Mutating a minibinder against an MBL fold metallo-hydrolase from Bacillales

Target: MPQLEFVQISRHIYKLTYKTVVGIPVKINTWYVLDGESVHIIDTGMKDYAHTQLNIAKSLGIPKSILLTHGHLDHINGAKYLRDNLNIPIYAHEVEAPFI

Starting binder: MLEAFSKSAKEFFKILVKLAKAIAEDMEEKKEVSKPDLEVLARFFEEALEKVEKAEEKGDEEELEKLIKELFTKAMNLLLSIMAEFDSSN

Here is the predicted structure of the unmutated complex.
Amino acid sequence: MPQLEFVQISRHIYKLTYKTVVGIPVKINTWYVLDGESVHIIDTGMKDYAHTQLNIAKSLGIPKSILLTHGHLDHINGAKYLRDNLNIPIYAHEVEAPFI
Amino acid sequence: MLEAFSKSAKEFFKILVKLAKAIAEDMEEKKEVSKPDLEVLARFFEEALEKVEKAEEKGDEEELEKLIKELFTKAMNLLLSIMAEFDSSN
């Protein structure tokens, strides 16, 4: 069963970490940066992790964008989940971002 | 299509400028990284925005597309580097 750790790093920065405790070691960090009431999401996990990210981002403020620092397919599906549920753009090198 | 891509790139760099400034303020409060280093990064993103705007004015679509792709890649790599370094300090 994976562990999720949500931490406020600083005044404007929050981090959510997904880490496995058994089996193959996996550690995924995603970040939430505040700009006034706006929340910018940096990186995403798989869909189940993205469901948690959705709730966190909405609790922190008004989600405005998703920025992907890398384009692994598993993470892109999580990003699409967030985009579709939040109606916000994705900015990524390998994915055409919605230009709403 | 190129106009929509250019508009998205400009919005992306505007967001990166805001994030760089917010991160710089937080790192200065924790005294982990000097403020000038992070301001240089914010200026890099601002200059990227200016380069895109100038290339757009010239109307050279091939140059604009190449520029946007290069700056996007550099900007994402820089963002990841900043976040990883801040994470390792905390």

All structures and outcomes here are computed, and none has been confirmed by experiment.

1. In the binder's first helix, S8 touches target F99 and K18 pairs with target D35; in its third, M76 lies against target L67, L68 and T69, and D87 pairs with target K15. If we introduce S8R/K18R/M76L/D87E, should we expect improvement? Yes, and this mutant becomes the incumbent, the design that later mutations build on. Both salt bridges survive, R8 hydrogen-bonds to the backbone of target I90, and binder E11 to target Y91. These added bonds may help, though no mutation is isolated.

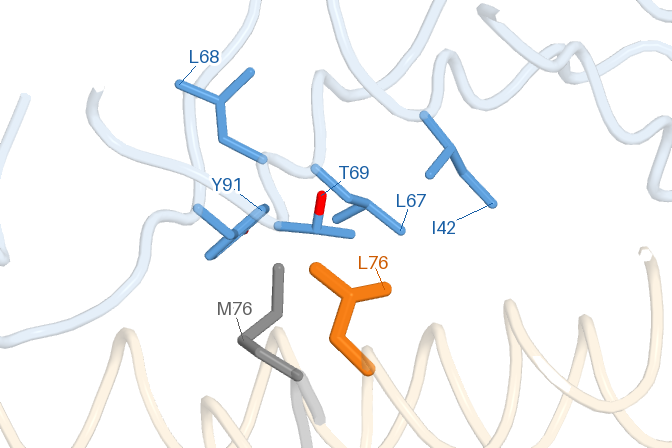
M76L beside target L67, L68 and T69, with the old side chain gray, the new one orange and target residues blue. Each close-up shows one of several predicted models, with close polar atoms joined by dashes; the text goes by what most predictions agree on, which may be fewer bonds.

2. Binder E29 forms a salt bridge with target R11, and M83 nestles against target W31, V33 and I42. Would E29A/M83K be a gain or a loss for binding? A predicted loss. The bridge disappears, the binder shifts, and K83 hydrogen-bonds to target T69 instead. A charged side chain probably suits that hydrophobic patch poorly.

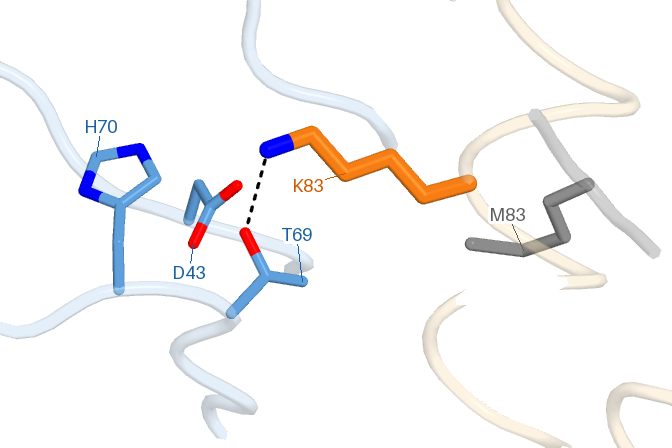
M83K near target D43, T69 and H70, with the old binder laid onto the new pose.

3. Binder N77 grazes target T69, while F86 rests on target S10 and I13. Is binding gained or reduced with N77E/F86A? Reduced, by prediction. E77 finds no steady partner and A86 only brushes target I9 and I13, so alanine may be too small here.

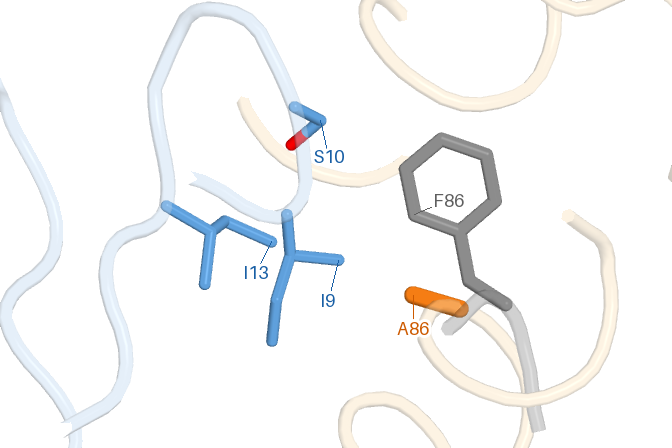
F86A beside target I9, S10 and I13.

4. Binder E11 bonds to target Y91, K69 has no steady partner, and M83 and F86 cover the target around W31 and I13. Would the E11M/K69Y/M83V/F86H mutant lose grip? Yes, its predicted grip loosens sharply. No reliable pose emerges, so new contacts cannot be read; losing a hydrogen bond while shrinking hydrophobic side chains is one possible cause.

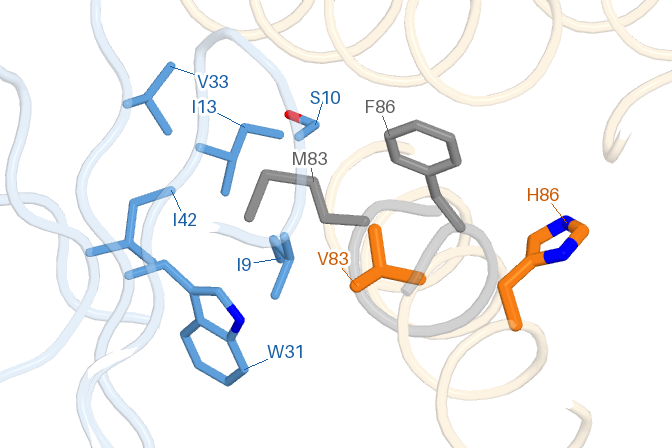
M83V/F86H with target I13, W31, V33 and I42.

5. Binder R18 and E25 pair with target D35 and R11, D26 hydrogen-bonds to target S10 and H12, and L76 lies along target L67 to T69. How would R18M/E25L/D26A/L76T affect complex formation? It is predicted to be strongly disfavoured. The binder shifts, and although M18 still touches the target, L25, A26 and T76 hardly do. Stripping out the acidic partners of the target's R11–H12 loop probably contributes.

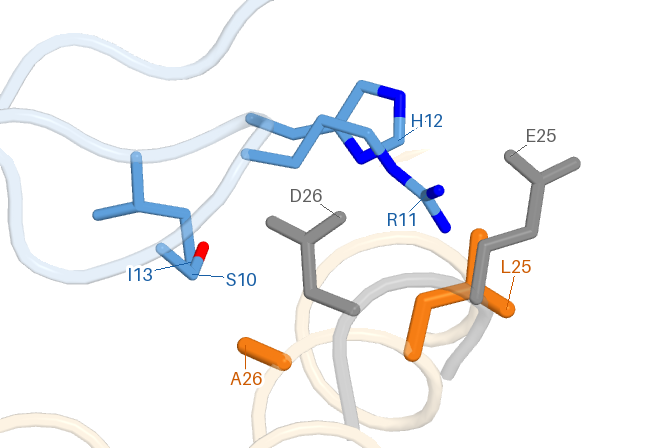
D26A/E25L beside target S10, R11 and H12.

6. Binder E11 bonds to target Y91, A22 and D26 meet target H12, and K69 has no steady contact. Would skipping E11F/A22S/D26F/K69N mean missing a better binder? No, predicted binding falls steeply, leaving no trustworthy pose. Phenylalanine cannot replace either carboxylate's hydrogen bonds, which may explain it.

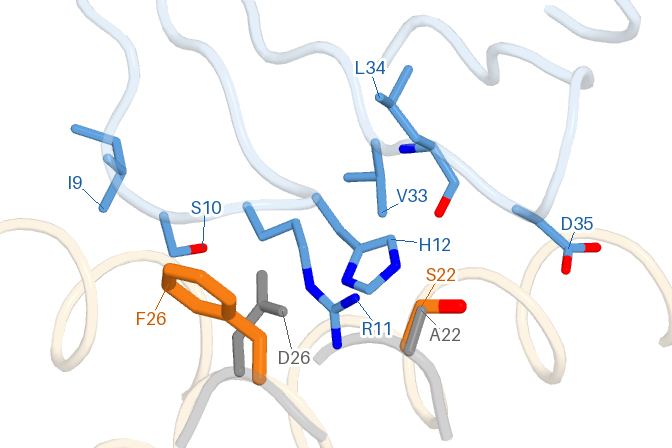
D26F/A22S near target S10, R11 and H12, with the mutant laid onto the incumbent's pose.

7. Binder I23 touches target I13, and L80 touches target W31 and T69. Should we expect I23G/L80M to improve the binder? No, expect no meaningful change, so the incumbent stays. G23 loses its contact and M80 keeps only T69, while binder I15 gains target L67 and L76 moves to target A92 and H93. The repacking may offset the losses.

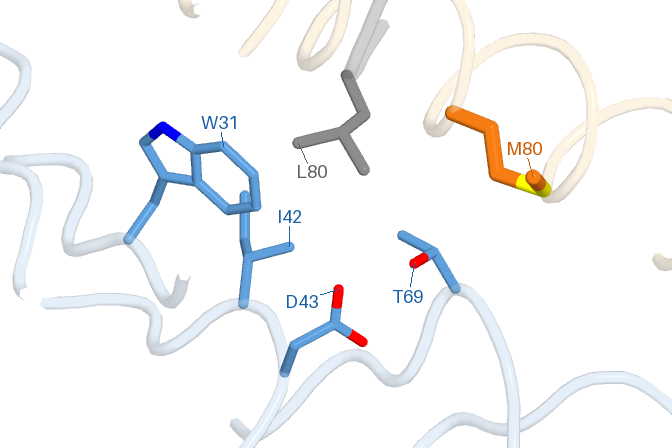
L80M near target W31, I42 and T69.

8. Binder F12 and I15 flank target Y91, R18 pairs with target D35, and F86 rests on target I13. Is F12I/I15M/R18V/F86K a gain or a loss? A large predicted loss, with no dependable pose. Altered packing, a missing salt bridge and a charge beside I13 are all plausible causes.

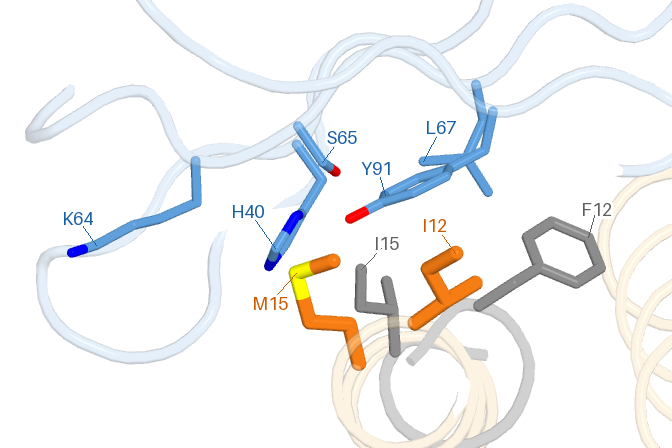
I15M/F12I near target H40, L67 and Y91.

9. Binder F12 contacts target L67 and Y91; E87 contacts target I9 and W31 and pairs with target K15. Is binding gained or reduced with F12Y/E87R? It is predicted to be reduced. Y12 keeps the same partners, but R87 merely skims target K15 and N29. Putting a positive charge opposite lysine is the likelier culprit.

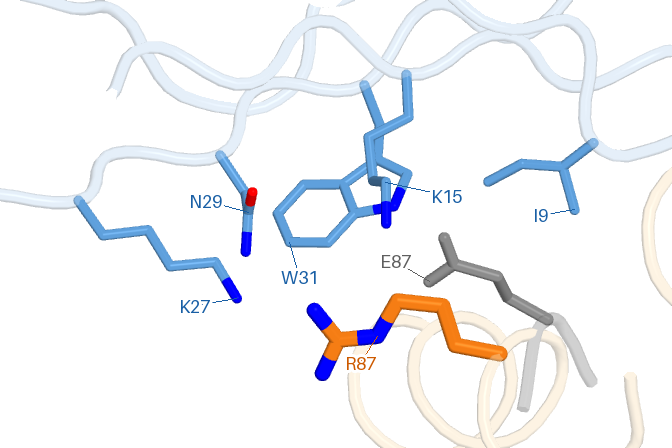
E87R near target K15, N29 and W31.

10. Binder F5, in a loop, touches target P98 and F99, while R18, A22 and E29 meet target D35, H12 and R11 respectively. Would F5W/R18Q/A22T/E29D loosen the grip? Yes, in the prediction. W5 loses contact, Q18 trades the salt bridge for a hydrogen bond, T22 adds target V33, and D29 keeps its bridge. The losses at 5 and 18, or crowding at 22, could be responsible.

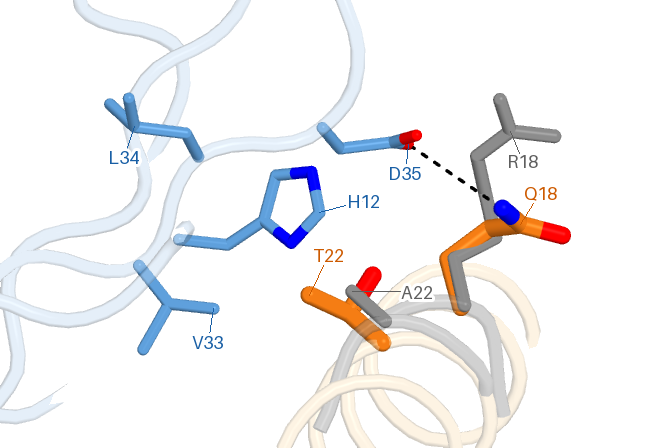
A22T/R18Q near target H12, V33 and D35.

11. In the binder's third helix, K66 and K69 lack steady contacts, L80 touches target W31 and T69, and F86 touches target S10 and I13. What does K66R/K69A/L80I/F86I do to complex formation? It is predicted to be favoured, making this mutant the incumbent. R66 stays free and A69 grazes target H93. I80 meets target W31 and I42, I86 meets target I9, and binder N90 hydrogen-bonds to the I9 backbone. The isoleucines may fit this hydrophobic surface better.

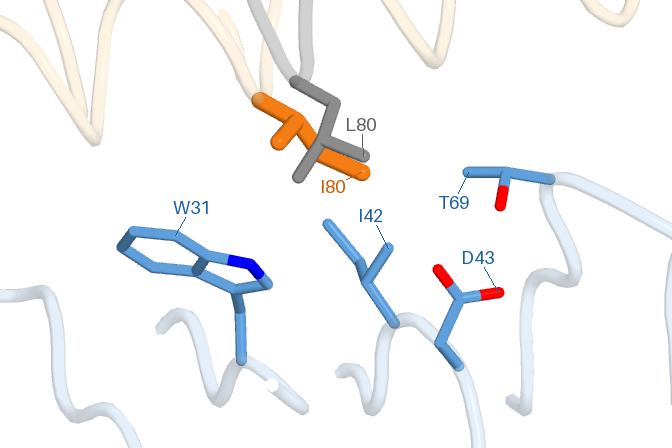
L80I near target W31, I42 and T69.

12. Binder E62 has no steady partner, and A84 brushes target W31. Would passing over E62K/A84E cost us a better binder? No, predicted binding is about the same, and neither mutation is kept. K62 remains free and E84 leans on W31, a contact that apparently adds little.

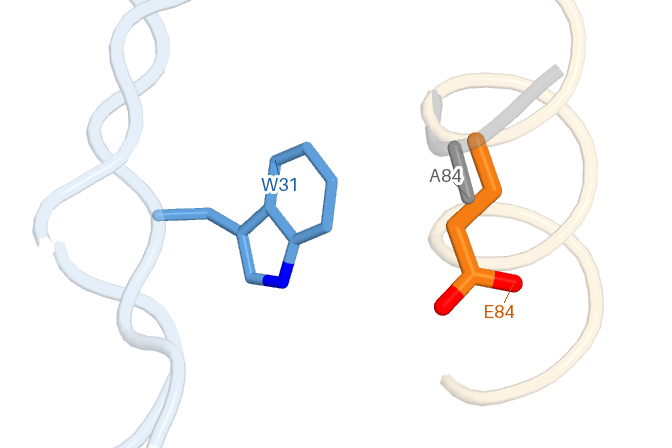
A84E beside target W31.

13. Binder A22 sits against target H12, and E62 is free of the target. If we introduce A22I/E62K, should we expect improvement? No, expect a decline. I22 additionally reaches target V33 and D35, but binder E25, M83 and I86 lose contacts. Since E62K was part of a neutral mutant, crowding by isoleucine is the likelier cause.

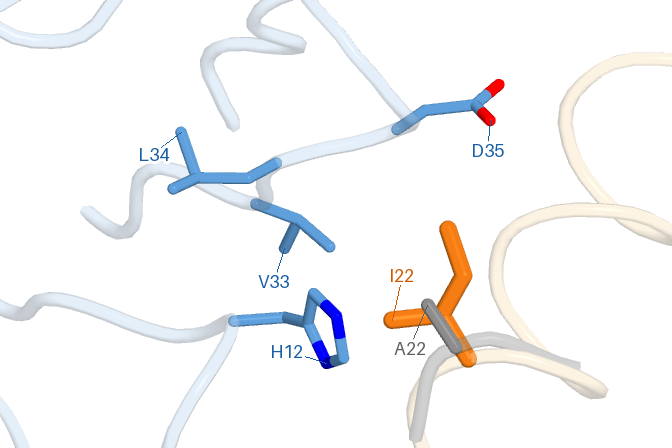
A22I near target H12, V33 and D35.

14. Binder F12 and I15 both touch target L67 and Y91, while I23 and T73 graze target I13 and T69. Would F12M/I15L/I23F/T73N be a gain or a loss? A predicted loss. F23 gains packing on target I13 and V33, and N73 on target H93, but M12 and L15 both leave L67, and binder E11 loses its bond to Y91. The original pair probably fits better around Y91.

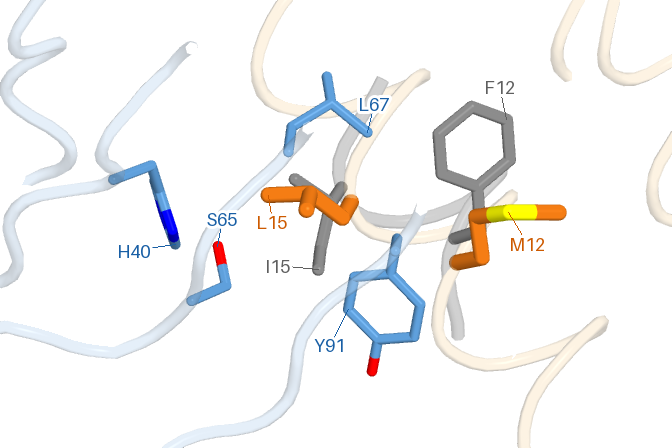
I15L/F12M near target H40, L67 and Y91.

15. Binder E11, R18 and E29 make polar links to target Y91, D35 and R11, and I86 touches target I9. Is binding gained or reduced with E11K/R18H/E29W/I86Y? Greatly reduced, by prediction, and no convincing pose is found. Disrupting those polar links together may be the reason.

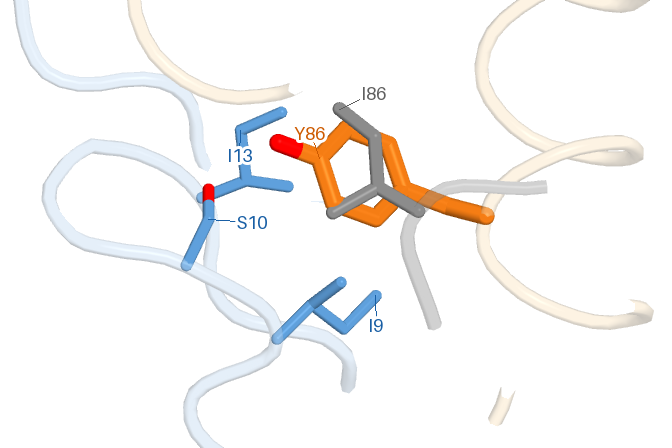
I86Y near target I9, S10 and I13.

16. Neither A48, in the binder's second helix, nor E62, in its third, steadily touches the target. Would A48F/E62K lose grip? No, its predicted grip tightens, and it becomes the incumbent. Neither new residue contacts the target and binder L76 loses target L68, so the contacts do not explain the gain. E62K brought no improvement in earlier pairings, which hints that F48 acts within the binder's fold.

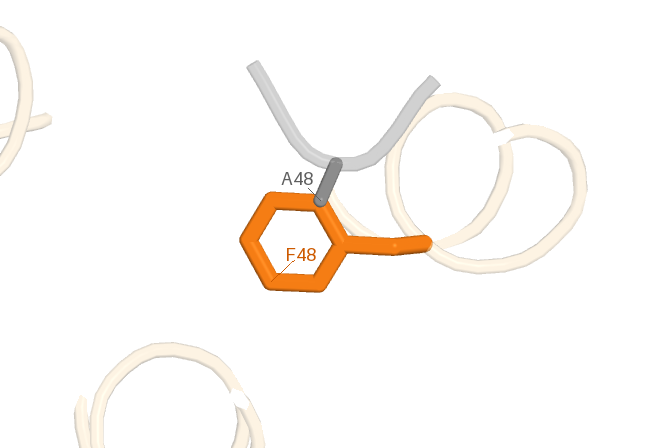
A48F, with no target residue close enough to draw.

17. Binder I15 touches target H40, L67 and Y91, and L76 touches target I42, L67 and T69. How would I15V/L76A affect complex formation? It is predicted to be strongly disfavoured. V15 reaches only target H40 and S65, A76 scarcely meets T69, and binder E11 leaves Y91. The shorter side chains probably leave the patch around L67 underfilled.

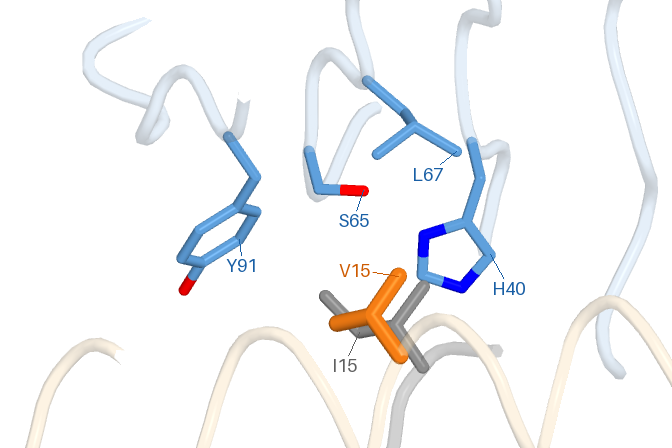
I15V near target H40, S65, L67 and Y91.

The best design is mutant 16, which carries the mutations of mutants 1 and 11 as well and is predicted to bind far better than the start.

Final binder: MLEAFSKRAKEFFKILVRLAKAIAEDMEEKKEVSKPDLEVLARFFEEFLEKVEKAEEKGDEKELERLIAELFTKALNLLISIMAEIESSN

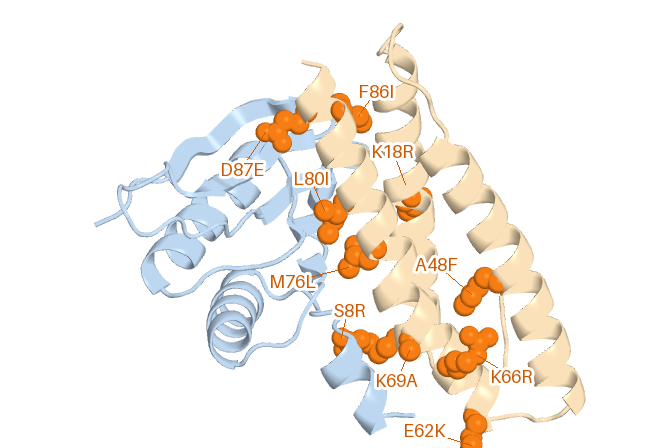
The final complex, target pale blue and binder pale orange, with side chains that differ from the start as orange spheres.

The predictions favour a hydrophobic centre on the binder's first and third helices. F12, I15, L19, F72 and L76 cover the target around H40, L67 and Y91, while I80, M83 and I86 cover target I42, W31 and I9. Around this centre they favour matched polar partners: acids at binder 25, 26 and 29 for the target's S10–H12 stretch, arginine at 18 for target D35, glutamate at 87 for target K15, and R8 and E11 for target I90 and Y91. Binder position 22 appears best kept small.

Most mutations came in groups, so individual lessons remain inferences. The predictions argue against shrinking binder 15 and 76, placing lysine at 83 or 86, removing D26's hydrogen bonds, and reversing the charge at 87.